Nanobody design against a UspA-family universal stress protein

The target was a nucleotide-binding universal stress protein of the UspA family.

Target sequence: MDTIVVPVAHHNRWNRQVANIAAELEDVSDTRALVVYQFTDDLESTIEHLDVDRQAADVDELAARKSGVAEMVETLDERGMSCSVRGIETAEEKGEELLNLVKAEDADRIYMYSRKRSPAGKAIFGSGLQTVLFNSSVPVVVVPPNIE

Starting nanobody, numbered sequentially rather than by an antibody scheme: QVQLQESGGGLVQAGGSLRLSCAASGRTALILRTGWFRQAPGKEREFVATISRSGRNTYYTDSVKGRFTISRDNAKNTVYLQMNSLKPDDTAVYYCAAKGLLHFESPPEESFSYWGQGTQVTVSS

Structure prediction before any mutation:
Amino acid sequence: MDTIVVPVAHHNRWNRQVANIAAELEDVSDTRALVVYQFTDDLESTIEHLDVDRQAADVDELAARKSGVAEMVETLDERGMSCSVRGIETAEEKGEELLNLVKAEDADRIYMYSRKRSPAGKAIFGSGLQTVLFNSSVPVVVVPPNIE
Amino acid sequence: QVQLQESGGGLVQAGGSLRLSCAASGRTALILRTGWFRQAPGKEREFVATISRSGRNTYYTDSVKGRFTISRDNAKNTVYLQMNSLKPDDTAVYYCAAKGLLHFESPPEESFSYWGQGTQVTVSS
Repeated sequence: MDTIVVPVAHHNRWNRQVANIAAELEDVSDTRALVVYQFTDDLESTIEHLDVDRQAADVDELAARKSGVAEMVETLDERGMSCSVRGIETAEEKGEELLNLVKAEDADRIYMYSRKRSPAGKAIFGSGLQTVLFNSSVPVVVVPPNIE
Repeated sequence: QVQLQESGGGLVQAGGSLRLSCAASGRTALILRTGWFRQAPGKEREFVATISRSGRNTYYTDSVKGRFTISRDNAKNTVYLQMNSLKPDDTAVYYCAAKGLLHFESPPEESFSYWGQGTQVTVSS
């Protein structure tokens, strides 16, 4: 049973596309997906919007309420891949926190998306993606933004 | 930490209708998929119908297609099974079940983690 780490993108169509690509590339009967939402500066506003007690807040449950997470997990489920959700509060090192999760979960691969391309067609990497690419001890699958 | 409560079972004549309800409480945001299963006396539990948490994806076992409809009301955290054109063969205990998001299941391909207590449906001729 392989475990893949799949961080949630900010556009739902990208989340559907990443989920579909993962289900196409993986043996869905022998792979499980850990869907990860990284809260940056939106955890406190999410808690306030949902009117939950901060001390009682479950970051994984809050992540599961995000529309991008919902889209990812529902798409993976439709494709027959087992999935689970993790929320993490990201300070400054988004890529490092993903790699820490990969290590903690003994994951086999990590999926990443590229956010945009330059006018010359070159992918522009954010600092999180660069950190993962340079420091990952497992294969990294990069999904480009124009796969629609 | 998800609790499921079925209701709406009872005795009904063949050809009749019945609506089952499954109210979810607790950490309901963690439900990925909700379904109905049934178990007749002396038989193995069998799948009946399932609905995704958005409601956009539904699936039915062949013996109930066209007669049963699964639906949901997000405001009430409740999933329904509308059962029409009931037959004596539909007699069973009906269980609500939910697939969760916080645990990988073993085996991973089909496990439902949360189960209700069941509600009896009896269809008389």

All structures and binding outcomes here were computed, not measured.

The first variant was Leu32→Val in the binder's CDR1, where leucine lay against Val73 and Asp77 on a target helix. With this mutation, binding was predicted to be better, and the variant became the current lead. Valine kept both contacts, and binder Arg56 gained a hydrogen bond to target Thr75. The shorter side chain may have let the binder settle more comfortably against the helix.

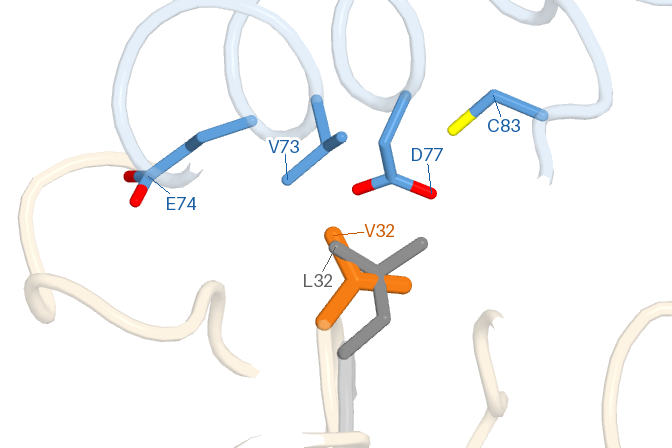
Leu32→Val beside target Val73, Glu74 and Asp77, with the old side chain gray, the new one orange and target residues blue. Dashes in these pictures mark polar contacts in a single prediction; the text counts only contacts that most of the models share.

Leu30→Phe/Leu101→Met/His103→Glu changed CDR1 and CDR3 together. Binder Leu30 rested on target Glu61 and His103 grazed target Ser84, while Leu101 touched target Val73 and Val85 and made backbone hydrogen bonds to Ser84 and Val85. Predicted binding deteriorated sharply relative to the current lead. The variant could not be placed reliably on the target, and this result alone could not separate the three mutations.

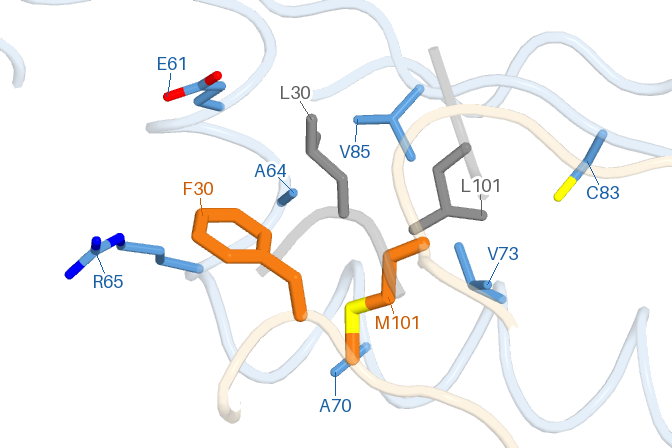
Leu101→Met and Leu30→Phe, with target Glu61, Ala64, Val73 and Val85.

Arg53→Gln replaced a CDR2 residue that hydrogen-bonded to the backbone of target Ala64. Introduced into the current lead, it was a large setback for modelled binding. No dependable complex emerged. Glutamine is shorter and uncharged, so it may have lacked arginine's reach or its attraction to this acidic surface.

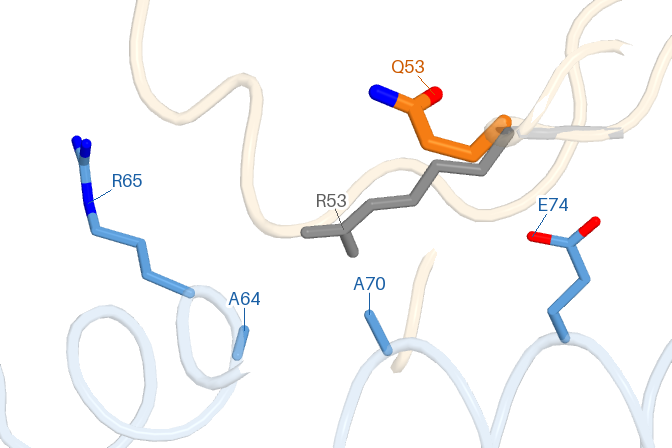
Arg53→Gln laid onto the earlier pose, near target Ala64, Arg65, Ala70 and Glu74.

Leu101→Met was next made alone, at the binder position lying between target Val73 and the strand carrying Ser84 and Val85. This variant was predicted to bind far more weakly than the current lead, and its placement was uncertain. With the surrounding loops as they then stood, branched leucine probably fitted this site better than the more flexible methionine.

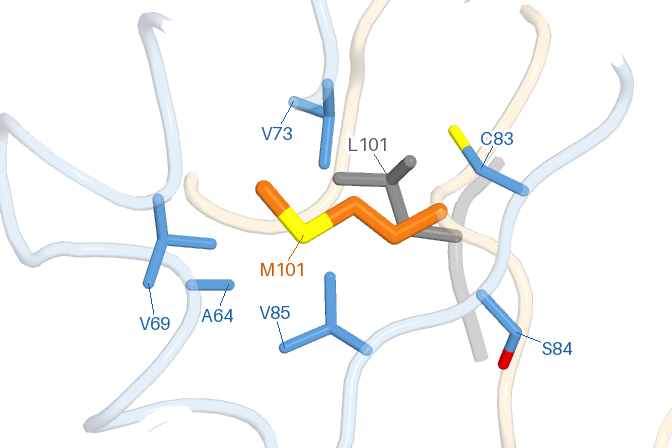
Leu101→Met laid onto the earlier pose, among target Val73, Cys83, Ser84 and Val85.

Arg27→Phe/Gly55→Asp/Pro108→Arg altered all three binding loops. Binder Arg27 formed salt bridges with target Asp58 and Glu61, whereas Gly55 and Pro108 only brushed target Glu74 and Met1, respectively. The predicted direction for binding was steeply downward. Phe27 lay against target Glu61 and Arg65, the other new residues found no stable partner, and binder Ser52 lost its hold on target Glu74. The missing salt bridges and a new negative charge near Glu74 were both plausible causes.

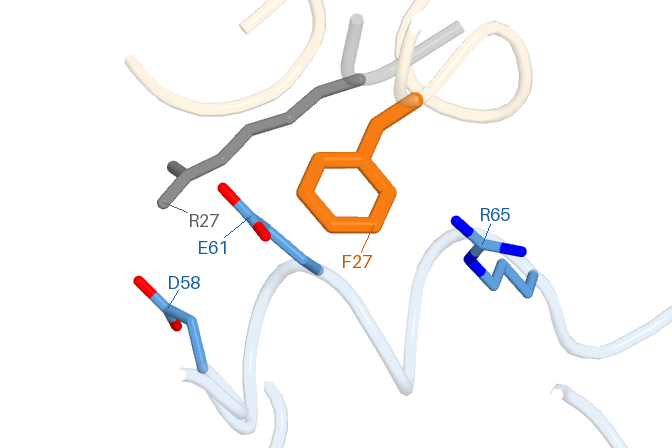
Arg27→Phe with target Asp58, Glu61 and Arg65.

Ser54→Val changed a CDR2 serine that hydrogen-bonded to target Glu74 through both backbone and side chain. With valine there, binding was expected to be much poorer. The modelling gave no trustworthy arrangement of the pair. A carboxylate is well served by a small hydroxyl donor, and valine probably removed that bond while crowding the site.

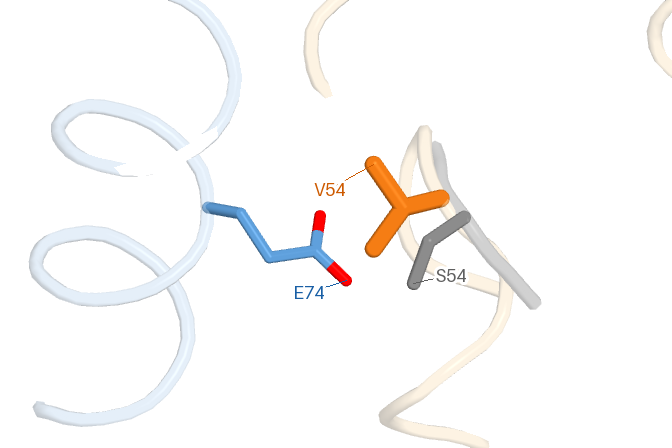
Ser54→Val beside target Glu74.

Leu30→Phe/Ser106→Gly combined a change at the binder leucine touching target Glu61 with one at a CDR3 serine that had no lasting target contact. Computed binding improved, and both mutations joined Val32 in the current lead. Phe30 spread across target Asp60, Glu61 and Ala64, while Gly106 remained without a steady partner. Binder Arg53 gained contact with target Ala70, although the bond from binder Arg56 to target Thr75 disappeared. The ring's broader coverage was a likely contributor, but neither mutation was tested alone.

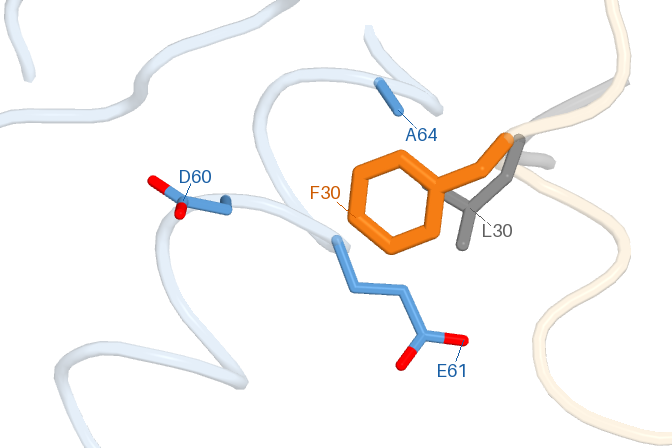
Leu30→Phe with target Asp60, Glu61 and Ala64.

His103→Glu was then tried by itself, at a binder residue in only glancing contact with target Ser84. In the current lead, it was a major setback for predicted binding. Glu103 made no steady contact, and binder Leu101 lost its backbone bonds to target Ser84 and Val85, while binder Leu102 paired with the backbone of target Cys83. This suggested that even a peripheral residue could alter how CDR3 lined up with the target strand.

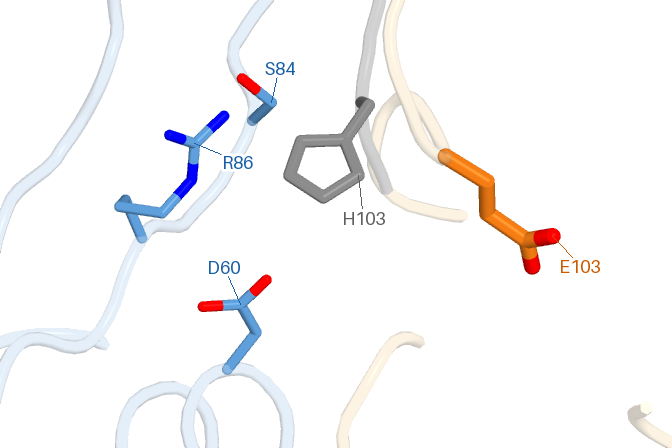
His103→Glu near target Asp60, Ser84 and Arg86.

Arg33→Gln/Leu101→Met replaced the binder arginine that formed a salt bridge with target Asp77, along with the leucine now touching target Val73, Cys83 and Val85. The variant was modelled as binding much more weakly than the current lead and had no reliable placement. Losing the charge pair probably hurt, but Met101 had already been damaging alone, so the share due to Gln33 was unknown.

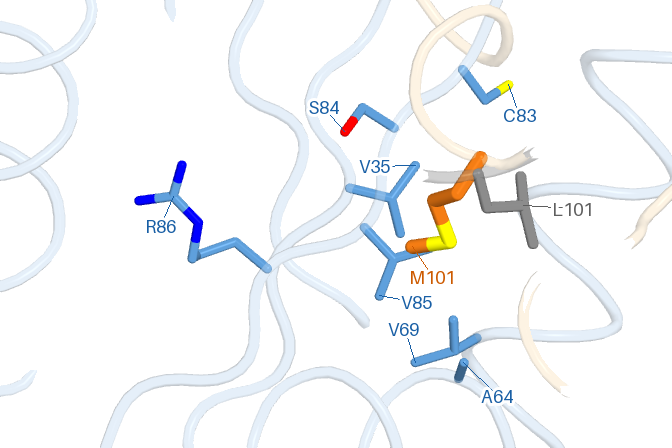
Leu101→Met laid onto the earlier pose, with target Ala64, Cys83, Ser84 and Val85.

Pro108→Tyr changed a CDR3 proline that rested against target Met1. Predicted binding moved downward. Tyrosine reached target Arg32 as well as Met1, but binder Leu101 again lost its backbone bonds to the strand as Leu102 paired with target Cys83. Proline's rigidity may have helped to hold the loop in shape.

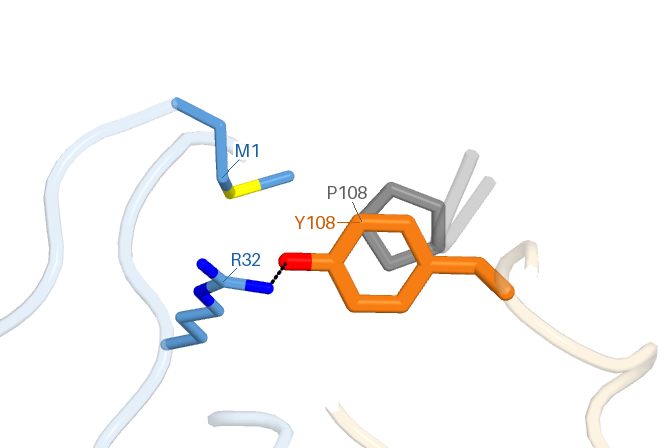
Pro108→Tyr beside target Met1 and Arg32.

Pro108→Ile put a branched aliphatic residue at the same binder position, next to target Met1. With this substitution, binding was expected to be far poorer than for the current lead. Isoleucine also touched target Met1 and Arg32, and the same exchange of backbone bonds followed. Both replacements suggested that extra contact here could not repay a disturbed CDR3.

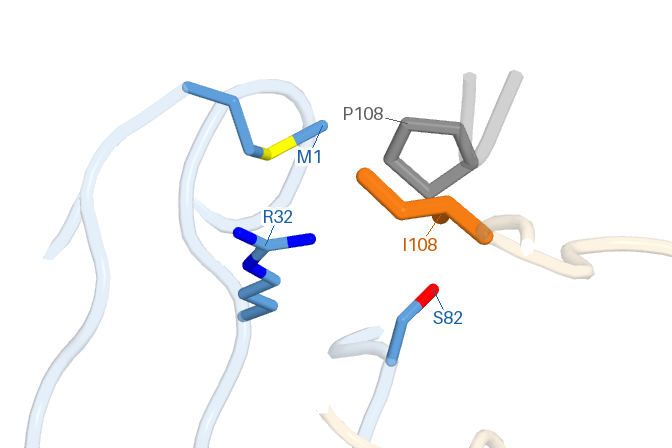
Pro108→Ile with target Met1, Arg32 and Ser82.

Leu101→Pro/Leu102→Gly changed neighbouring binder residues whose backbones bonded to target Ser84, with Leu101 also bonding to target Val85 and covering the adjacent hydrophobic patch. Modelled binding deteriorated severely, and no credible complex was found. Proline lacks a backbone amide hydrogen and glycine adds flexibility, so together they probably undermined pairing with the strand.

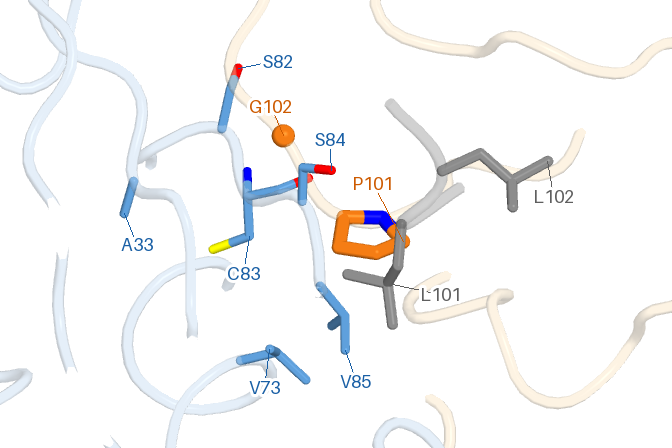
Leu101→Pro/Leu102→Gly laid onto the earlier pose, near target Val73, Cys83, Ser84 and Val85.

Leu102→Ser/Phe104→Tyr altered the binder leucine bonded to target Ser84 and the phenylalanine nestled against target Arg32, Ala33, Cys83 and Ser84. Introduced together, the mutations were a large predicted setback. Ser102 kept the backbone bond, but Tyr104 only skimmed target Arg86, and binder Leu101 lost its bonds to the strand. Added polarity may have displaced the ring and loosened the loop, though the two effects were not separated.

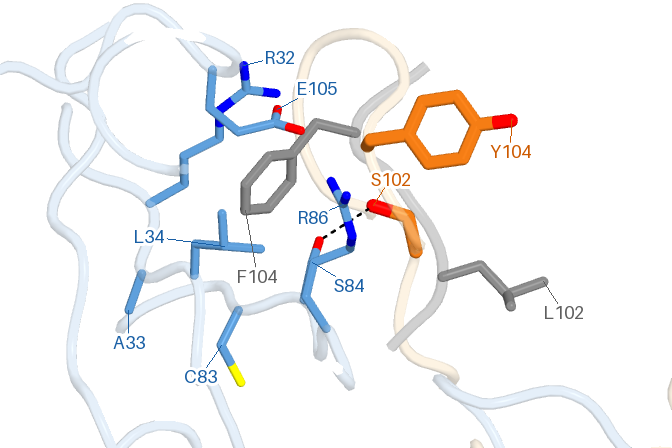
Leu102→Ser/Phe104→Tyr with target Arg32, Ala33, Cys83, Ser84 and Arg86.

Ala29→Trp/Leu101→Met/His103→Glu came next. Binder Ala29 lightly touched target Glu61, Ala64 and Arg65, Leu101 held target Val73 and the strand from Cys83 to Val85, and His103 grazed target Ser84. This variant was predicted to bind more strongly than the current lead and replaced it, carrying all three mutations forward.

The binder shifted on the target. Trp29 lay against target Arg65, Met101 moved to target Ala64 and Ala70, and Glu103 stayed at the margin. Binder Leu102 and Phe104 now supplied the backbone pairing, with target Val85 and Cys83 respectively, and the Phe104 ring left target Arg32 and Ala33 for Val73 and Asp77. Met101 and Glu103 had each been harmful alone, so tryptophan may have supported an arrangement that accommodated them. Its own contribution was not isolated.

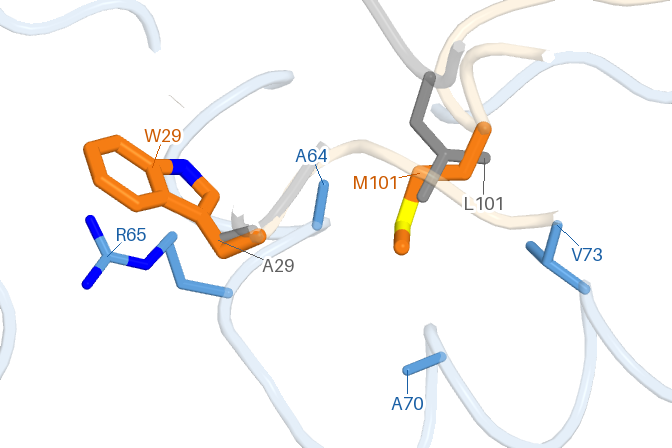
Leu101→Met and Ala29→Trp, with the old binder laid onto the new pose beside target Ala64, Arg65, Ala70 and Val73.

Ser52→Phe/Arg53→Gly changed CDR2, where Ser52 hydrogen-bonded to target Glu74 and Arg53 now only brushed target Ala70 and Glu74. The direction of computed binding was sharply downward, and the binder could not be positioned with confidence. A bulky ring in place of the hydroxyl probably disrupted the site around Glu74, while glycine removed a positive charge and may have slackened the loop.

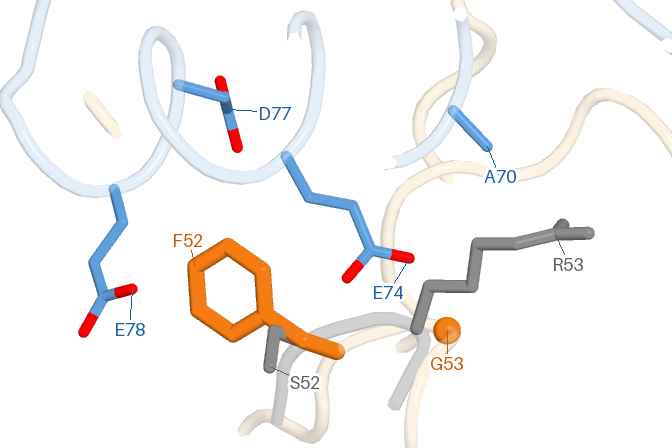
Ser52→Phe/Arg53→Gly with target Ala70, Glu74, Asp77 and Glu78.

Ser54→His/Phe104→Tyr/Gly106→Tyr enlarged three binder residues. Ser54 hydrogen-bonded to target Glu74, Phe104 lay against target Val73, Asp77 and Cys83, and the Gly106 backbone bonded to target Ser82. With these mutations, binding was predicted to be much poorer. Both tyrosines kept the backbone bonds, with Tyr104 adding a hydrogen bond to target Asp77 and Tyr106 touching target Gly80. However, binder positions 52 and 54 lost their hydrogen bonds to Glu74, and Tyr104 no longer covered Val73. These losses may have outweighed the gains, which included a salt bridge from binder Arg53 to Glu74.

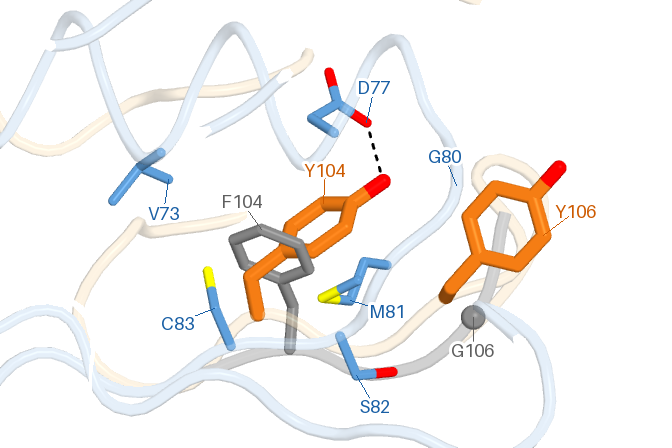
Phe104→Tyr and Gly106→Tyr with target Val73, Asp77, Gly80, Ser82 and Cys83.

The best design overall was Ala29→Trp/Leu30→Phe/Leu32→Val/Leu101→Met/His103→Glu/Ser106→Gly. It was predicted to bind far better than the starting nanobody, with a confidently modelled interface.

Final sequence: QVQLQESGGGLVQAGGSLRLSCAASGRTWFIVRTGWFRQAPGKEREFVATISRSGRNTYYTDSVKGRFTISRDNAKNTVYLQMNSLKPDDTAVYYCAAKGMLEFEGPPEESFSYWGQGTQVTVSS

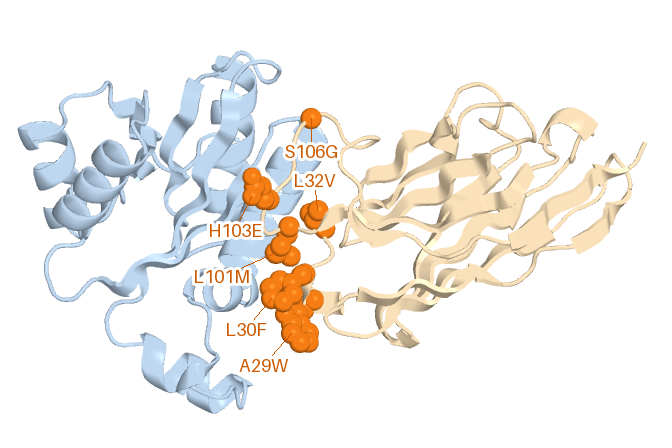
The whole final complex, with the target pale blue, the binder pale orange and side chains that differ from the start as orange spheres.

Taken together, the predictions favored a binder that met the target's acidic helices with positive charges and small hydrogen-bond donors. Binder Arg27 paired with target Glu61, Arg33 and Lys99 with target Asp77, and Arg56 with target Glu71, Glu74 and Glu78, while binder Ser52 and Ser54 held Glu74. In CDR1, the favored combination was a compact valine at 32 with aromatic rings at 29 and 30 over target Glu61, Ala64 and Arg65. In CDR3, it was hydrophobic residues at 101, 102 and 104, with backbone pairing to the target strand from Cys83 to Val85.

The predictions disfavored variants that enlarged binder Ser52 or Ser54, removed Arg27, Arg33 or Arg53, put tyrosine at 104 or replaced Pro108, although several of these changes were seen only in combination. Met101 and Glu103 were favored only together with Trp29 in the shifted pose, and neither was supported as a single mutation.